Scientist: What surface does this 63-residue minibinder cover on its target, bacterial single-stranded DNA-binding protein?

Target: MAGINKAILIGYLGADPEIRYTGSGMAVANFRIATTENWTNKNGERETRTEWHRIVAFGKLAEICGEYLHKGKQVYVEGRIQNRTWEDKDGNKRYITEIVATTLKMLGAPPSGGEAKELTVSPDEAIPPEEDDIPF

Starting binder: GNPYYEYSDDEIERMFLDQKDELEDFLKNYGDELSDEEKREIRRTIRAVEANIREVREYKRRQ

The predicted pose of the binder on its target:
């Protein structure tokens, strides 16, 4: 049975993208973005939740990511959710959930006083990624 | 060690081909249950996926 697997995210990069290349020379970019949601719960209390999303991009899109994206940059991302399991060279199982980007747009001008201010305003609501979301 | 899953050119191509096929099959089988806006978004996604497929094929051809 067919379904739809689409993710749409607007968030801020937590670090500069990492760029790698395939055997044919195609660029691959990896980075994470944070999304923050706010709502009022049934008790009238303000709640905030921050989620981290692992993004992978390929080819020209990856080159753009490596050239123009930096920690603190806000982006719009469309892609699909991909779950993968593999064993690293040490024999450890790795579990990864990524968004395979097909469309990316850079948003906003850099904030006055530097991007670090905008990034640090978000982190007190940040939830650390689960271990299987950040394999090293 | 390498903390990320390494993608081969063949895996990248297969992944996007599968995505395209899944989206096209969904439109064929369920399109009448979607709004015009939803169909436009799916078709736009297909075109972006097609661009990725052409790109990876170009890299593979140059090898």
């Amino acid at each position: 049975m067919a379904g739809i697997n689409k993710a749409i995210l607007i968030g801020y990069l937590g670090a500069d993208p990492e760029i790698r290349y395939t055997g044919s020379g195609m660029a691959v970019a990896n980075f994470r973005i944070a999304t923050t949601e706010n709502w009022t719960n049934k008790n009238g209390e303000r709640e905030t939740r921050t989620e981290w999303h692992r993004i992978v991009a390929f080819g020209k899109l990856a080159e753009i990511c490596g050239e123009y994206l930096h920690k603190g940059k806000q982006v719009y991302v469309e892609g699909r959710i991909q779950n993968r399991t593999w064993e690293d060279k040490d024999g450890n199982k790795r579990y990864i959930t990524e968004i395979v980007a097909t469309t990316l747009k850079m948003l906003g001008a850099p904030p006055s006083g530097g991007e670090a201010k905008e990034l640090t305003v978000s982190p007190d609501e940040a939830i650390p990624p689960e271990e299987d979301d950040i394999p090293f | 060690g390498n903390p990320y899953y390494e993608y081969s050119d063949d895996e990248i191509e297969r992944m996007f081909l599968d995505q395209k096929d899944e989206l096209e099959d969904f439109l064929k089988n369920y399109g009448d249950e979607l709004s015009d806006e939803e169909k436009r978004e799916i078709r736009r996604t297909i075109r972006a996926v097609e661009a990725n497929i052409r790109e990876v094929r170009e890299y593979k051809r140059r090898q």

Colleague: It lies across strands bearing the target's hydrophobic Met26, Phe58 and Val100, bordered by charged Lys6, Arg80 and Arg84. All structures and binding outcomes here are computed predictions, not measurements. Each binder mutant is compared with the parent sequence, the best design so far.

Scientist: Binder Phe26, in the first helix, rests against target Ile4. Is F26I better, worse or the same?

Colleague: Predicted binding is about the same, so the parent sequence stays. Isoleucine keeps that contact and adds target Ala2, suggesting that a ring is unnecessary here.

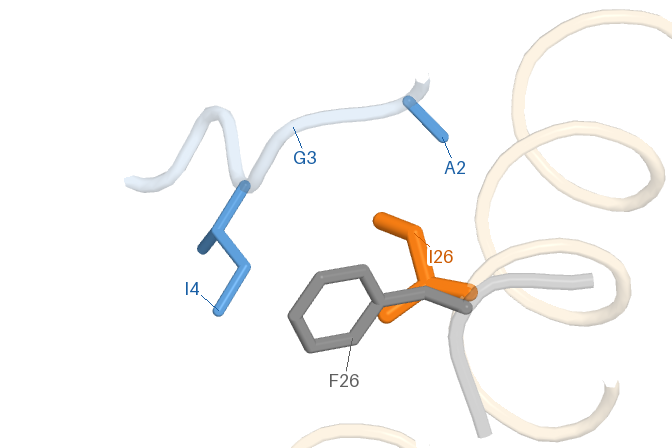
F26I beside target Ala2, Gly3 and Ile4, with the old side chain gray, the new one orange and target residues blue. The close-ups each come from a single predicted structure, whose polar contacts are dashed; the text follows the consensus of the predictions, so the two can differ.

Scientist: Binder Asp9 hydrogen-bonds to target Thr22 and Ser24. Should D9E go into affinity maturation?

Colleague: No; it is predicted to undermine binding. Glutamate keeps the hydrogen bonds but stops packing against target Ser24, and binder Ile12 loses target Met26. The extra methylene may push the surfaces apart.

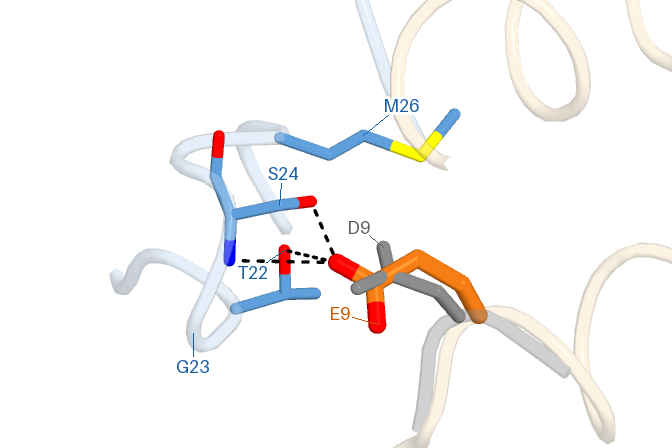
D9E with target Thr22, Ser24 and Met26.

Scientist: Binder Tyr7 touches target Val56, Phe58 and Arg84 and hydrogen-bonds to Glu98; binder Met15 covers target Phe58 and Val100. After Y7W, M15N and F26I, does the binder attach better?

Colleague: No, it is modelled to attach about as before, so none is kept. Tryptophan trades the bond for packing on target Gln82 and Val100, while binder Asn15 hydrogen-bonds to target Arg80 and Gln82. Gains and losses may cancel.

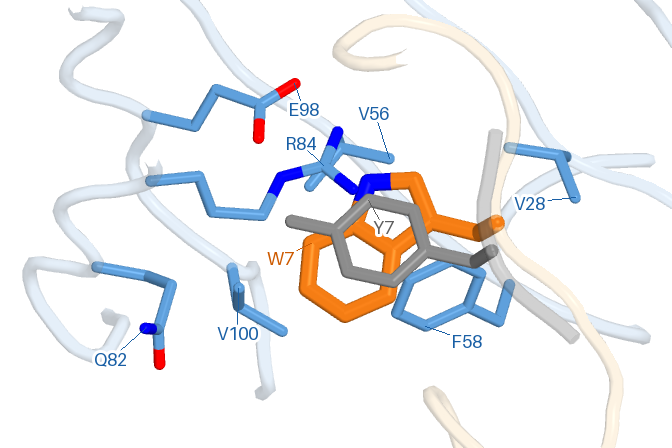
Y7W among target Val56, Phe58, Gln82, Arg84, Glu98 and Val100.

Scientist: Binder Pro3 grazes target Arg20, binder Tyr5 leans on target Arg84 and Trp86, and binder Ile12 meets target Met26 and Phe58. Is P3Q with Y5S and I12Y an upgrade?

Colleague: No, a large predicted downgrade, with no reliable binding position. Serine may give up useful packing, or tyrosine may crowd the hydrophobic patch, but neither effect is isolated.

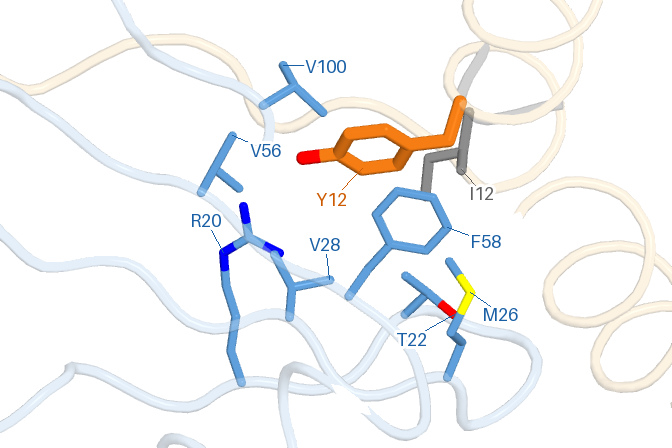
I12Y near target Met26, Phe58 and Val100.

Scientist: In the second helix, binder Asn52 brushes target Ala101 and Thr102, while binder Glu55 lies against target Met26, Gly59 and Lys60, hydrogen-bonding to that lysine's backbone. Do F26E, N52E and E55G together strengthen or weaken binding?

Colleague: They are predicted to weaken it greatly, leaving no dependable complex. Glycine removes a side chain and may loosen the helix, though the new charges could also contribute.

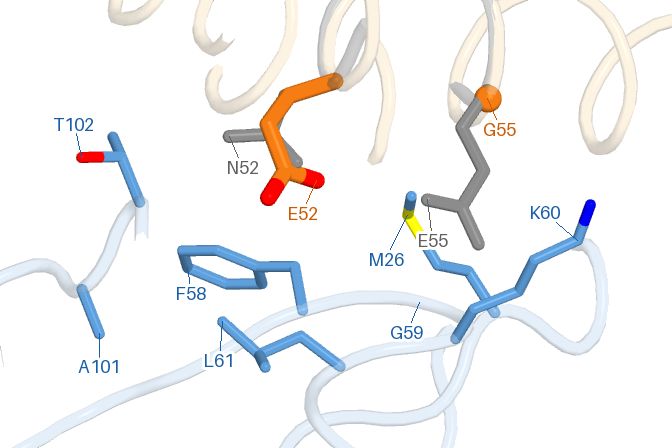
E55G and N52E, laid onto the earlier pose, near target Met26, Lys60 and Thr102.

Scientist: Binder Glu22 forms a salt bridge with target Arg80, and binder Tyr59 covers target Ser24, Gly25 and Met26. How does a mutant with Y5D, E22Q and Y59W compare with the parent sequence?

Colleague: Far worse in the prediction, and its placement is uncertain. It removes a ring, neutralizes a salt-bridge partner and enlarges another ring; any of these might be responsible.

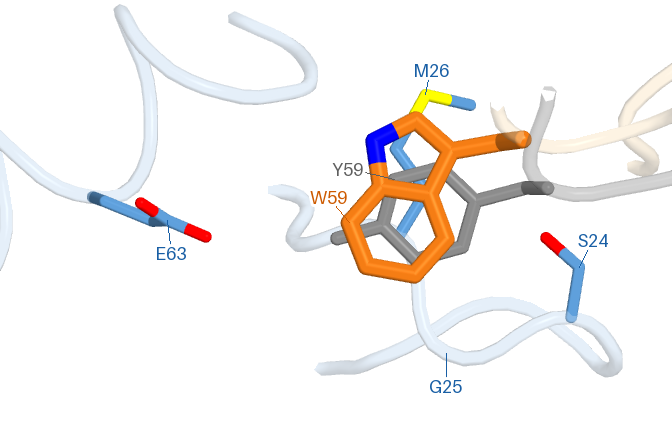
Y59W beside target Ser24, Gly25, Met26 and Glu63.

Scientist: Binder Ser8, just before the first helix, makes no lasting target contact. Does S8T belong in affinity maturation?

Colleague: Yes; it is predicted to boost binding and joins the parent sequence. Threonine makes no lasting contact either, and binder Gln63 loses its hydrogen bond to target Ser24, so the contacts don't explain the gain.

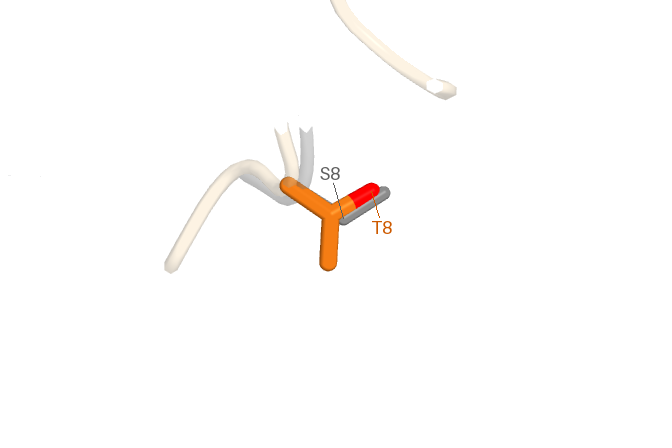
S8T, with no target residue close enough to draw.

Scientist: Binder Tyr4, in the opening loop, rests on target Glu18 and Asn30. Does the binder attach better after Y4P, F26I and E55L?

Colleague: No, it is expected to attach far less well. Proline meets target Trp86 and Ile96 instead, isoleucine only skims target Gly3 and Ile4, and leucine loses target Lys60. The cost could be shared.

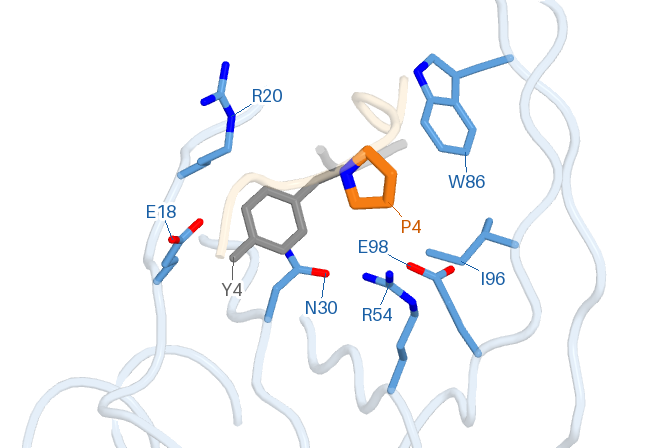
Y4P with target Glu18, Asn30, Trp86 and Ile96.

Scientist: Binder Phe16 sits against target Phe58 and Val100, and binder Asn52 just reaches target Thr102. Is combining F16I, N52L and E55W an upgrade?

Colleague: No, a steep computed downgrade, without a convincing docked arrangement. Losing the central ring might leave a gap, or tryptophan might fit poorly near target Lys60.

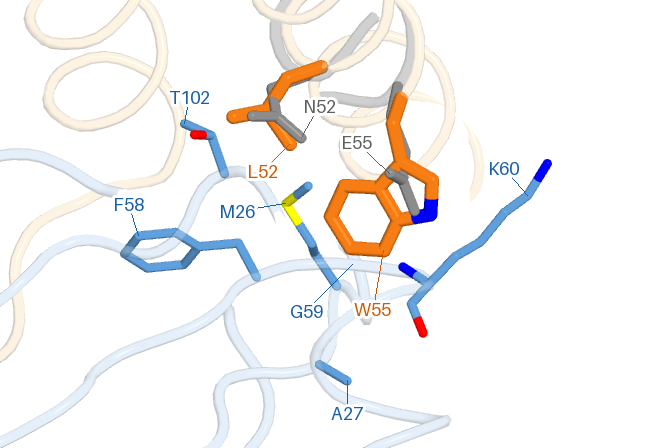
E55W and N52L, laid onto the earlier pose, near target Met26, Phe58, Lys60 and Thr102.

Scientist: Does E55L alone, replacing the glutamate bonded to target Lys60, strengthen or weaken binding?

Colleague: It is predicted to weaken it. Leucine still touches target Met26 and Gly59 but loses both packing and hydrogen bonding with Lys60. That loss seems to outweigh a new salt bridge between binder Glu6 and target Arg20.

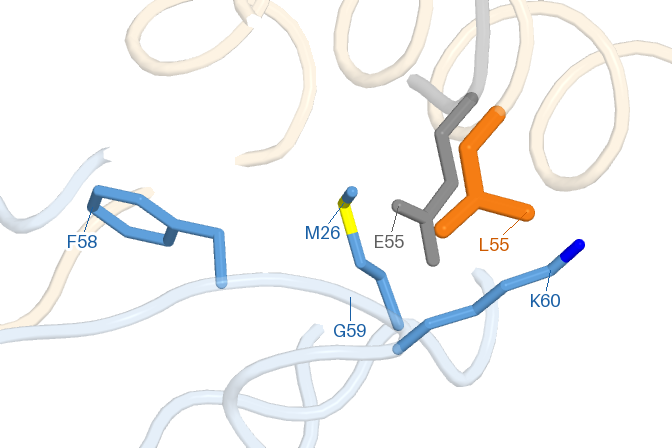
E55L beside target Met26, Gly59 and Lys60.

Scientist: Binder Phe26 currently contacts target Gly3 and Ile4. Is F26A better, worse or the same?

Colleague: About the same by prediction, so the parent sequence stands. Even alanine reaches target Ile4, which suggests that bulk adds little here.

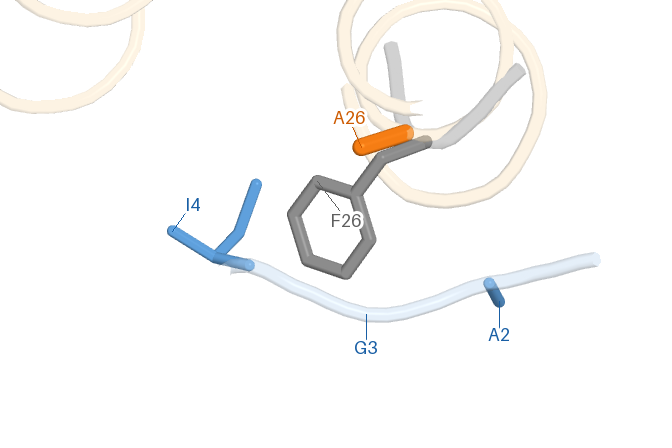
F26A near target Ala2, Gly3 and Ile4.

Scientist: Should F26Y, adding a hydroxyl to that same ring, go into affinity maturation?

Colleague: Optional; modelled binding seems unaffected, and it is left out. Tyrosine spans target Ala2, Gly3 and Ile4, while binder Tyr30 loses target Met1. This end of the target appears undemanding about size.

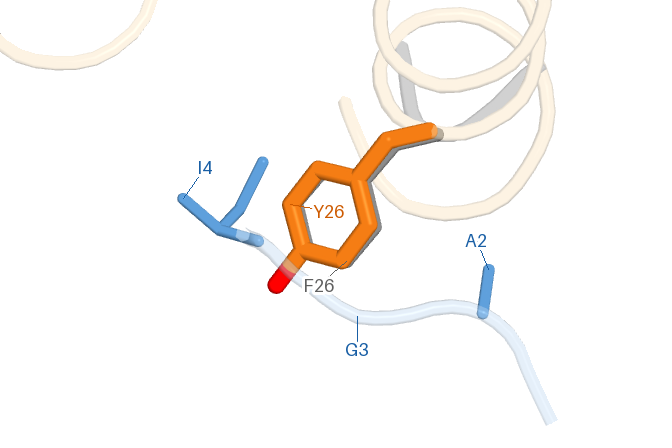
F26Y near target Ala2, Gly3 and Ile4.

Scientist: Binder Tyr4 still touches target Glu18 and Asn30, and binder Glu6 grazes target Arg20. After Y4F, E6R and F26L, does the binder attach better?

Colleague: No, less well, according to the prediction. Binder Phe4 shifts to target Trp86 and bonds through its backbone to target Arg84, while binder Tyr7 loses target Val56. Leucine retains target Ile4. The shifted loop, or the new arginine close to positive target Arg84, may be unfavorable.

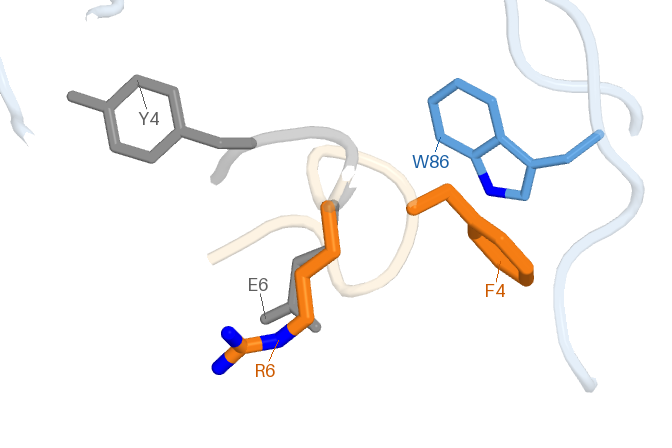
Y4F and E6R with target Trp86, the old binder laid onto the new pose.

Scientist: Binder Tyr30, in the first helix, lies against target Met1. Is Y30V an upgrade?

Colleague: No, more of a predicted sidegrade, and it is not kept. Valine has no persistent target contact, so touching the target's very tip probably matters little.

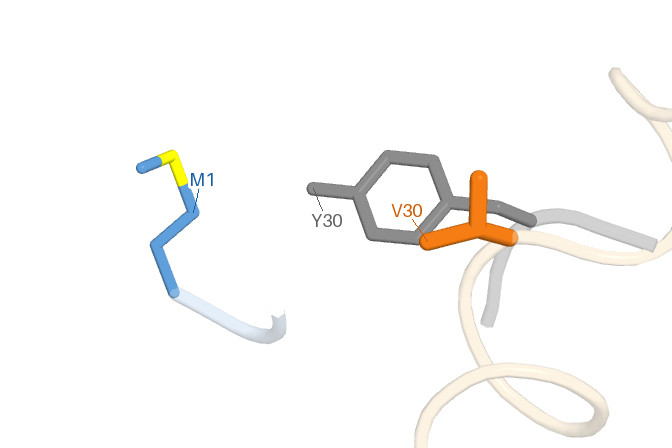
Y30V with target Met1.

Scientist: Binder Glu41 pairs with target Lys6 but sits near negatively charged target Glu78; binder Tyr4 and Asn52 are as before. Do Y4P, E41D and N52Q strengthen or weaken binding?

Colleague: They are predicted to strengthen it, and all enter the parent sequence. Proline packs against target Trp86, aspartate keeps both charged neighbors, and glutamine hydrogen-bonds to the backbone of target Phe58. Its longer reach may help, but no mutation earns individual credit, and Y4P also appeared in a much poorer mutant.

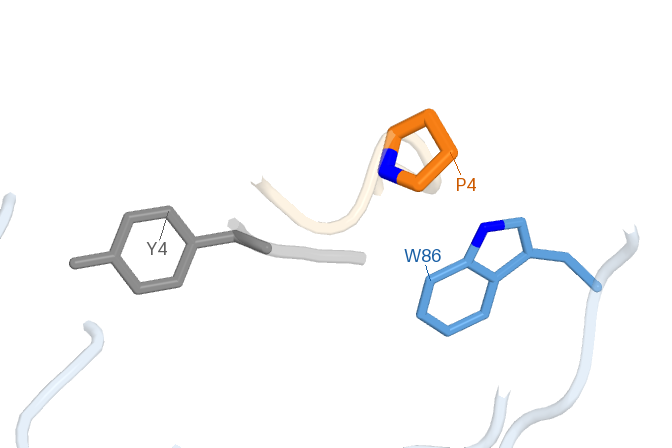
Y4P with target Trp86, the old binder laid onto the new pose.

Scientist: Binder Gln19 rests on target Arg80, binder Phe26 on target Ile4, and binder Ala48 hardly reaches target Thr102. Is Q19Y with F26A and A48L better, worse or the same?

Colleague: Predicted to be better, and it becomes the parent sequence. Tyrosine keeps target Arg80 and hydrogen-bonds to the backbone of target Asn5. Alanine retains target Ile4, and leucine only brushes target Thr102 and Thr103. Tyrosine's combination of ring and hydroxyl is a plausible cause, though it is not tested alone.

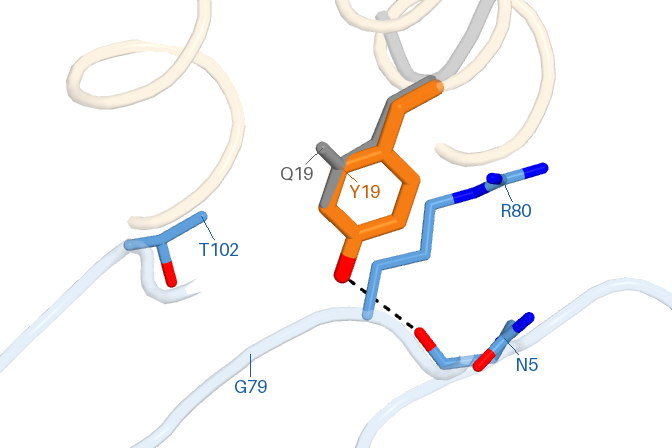
Q19Y among target Asn5, Gly79, Arg80 and Thr102.

Scientist: Binder Pro3 now lacks a steady contact, binder Asp9 bonds to target Thr22 and Ser24, and binder Thr45 skims target Lys6 and Thr102. Should P3W, D9L and T45Q go into affinity maturation?

Colleague: No; together they are expected to undermine binding. Tryptophan gains target Arg20 and glutamine bonds to target Glu78 and Thr102, but leucine merely packs against target Thr22 and Met26. Losing aspartate's hydrogen bonds may outweigh the additions, and binder Ile12 again loses target Met26.

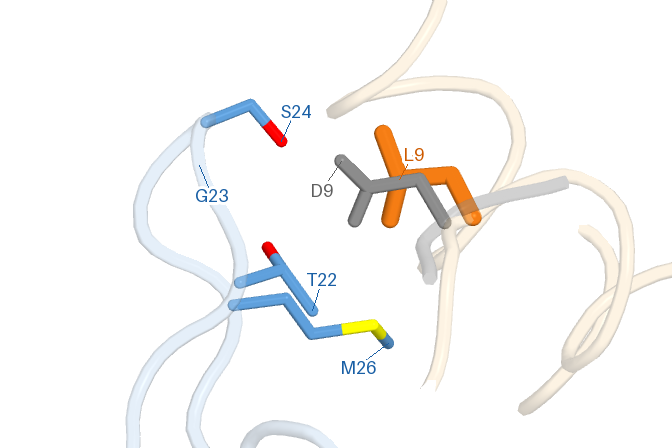
D9L beside target Thr22, Ser24 and Met26.

Scientist: Binder Gly1 has no regular partner, binder Met15 touches target Phe58, Gln82 and Val100, and binder Glu55 still bonds to target Lys60. After G1S, M15I and E55L, does the binder attach better?

Colleague: No, computed attachment is about as before, so none is carried forward. Serine stays free and isoleucine keeps methionine's partners. This time leucine retains packing on target Lys60, and binder Gln52 regains its bond to target Phe58, which may explain why E55L is tolerated here.

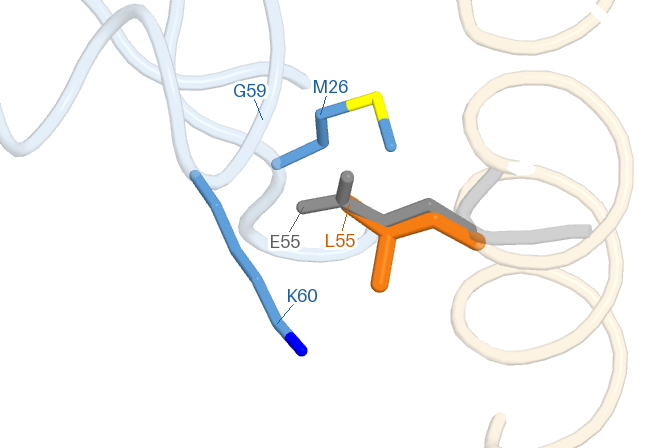
E55L with target Met26, Gly59 and Lys60.

Scientist: Is G1S alone, at that free end of the binder, an upgrade?

Colleague: No, a sidegrade in the prediction, leaving the parent sequence unchanged. Serine finds no stable partner, presumably giving it little influence.

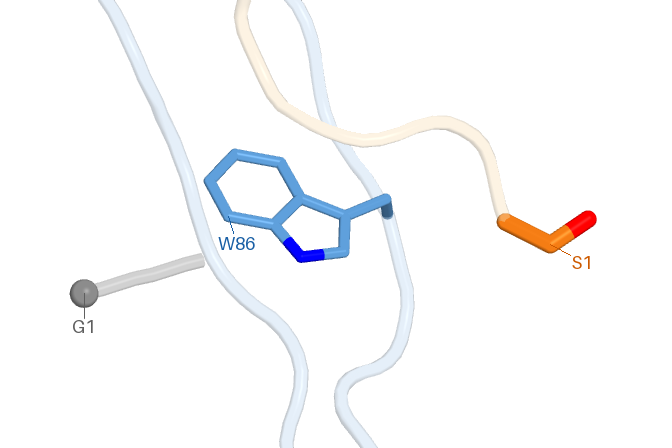
G1S with target Trp86, the old binder laid onto the new pose.

Scientist: Which design is best overall?

Colleague: The one carrying Y4P, S8T, Q19Y, F26A, E41D, A48L and N52Q. It is predicted to bind far better than the starting design, with a confidently modelled interface.

Final binder: GNPPYEYTDDEIERMFLDYKDELEDALKNYGDELSDEEKRDIRRTIRLVEAQIREVREYKRRQ

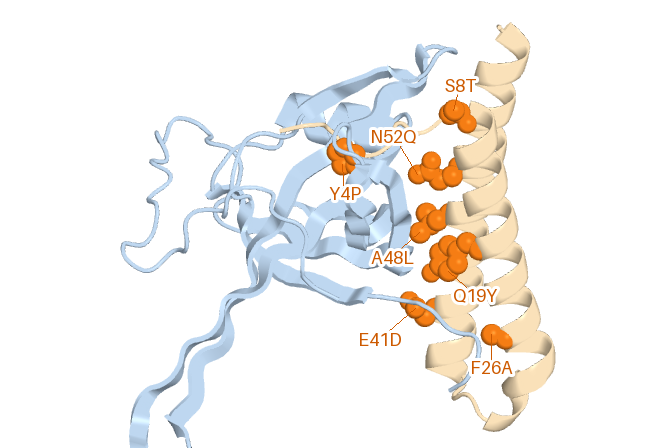
The final complex, with the target pale blue, the binder pale orange and side chains that differ from the start as orange spheres.

Scientist: What does this target want from a binder?

Colleague: The predictions favor a hydrophobic center, with binder Tyr7, Ile12, Met15 and Phe16 gathered around target Phe58. Binder positions 7 and 15 allow some substitution, whereas changes at 5, 12 and 16 appear only in combinations that fare far worse, so keeping those residues is the cautious choice.

Around that center, they favor polar groups with suitable reach: a short aspartate at binder position 9 for target Thr22 and Ser24, and glutamate at 55 for the backbone of target Lys60. The best design also sets binder Tyr19 between target Asn5 and Arg80, and pairs binder Glu22, Asp41 and Arg44 with target Arg80, Lys6 and Glu78, respectively. Threonine is favored at binder position 8 despite lacking a steady contact.

Binder positions 1, 26 and 30 seem to offer little gain. The predictions argue against lengthening binder Asp9 or making it hydrophobic, against giving up contact with target Lys60, and against assuming that added contacts will make up for a disturbed fit.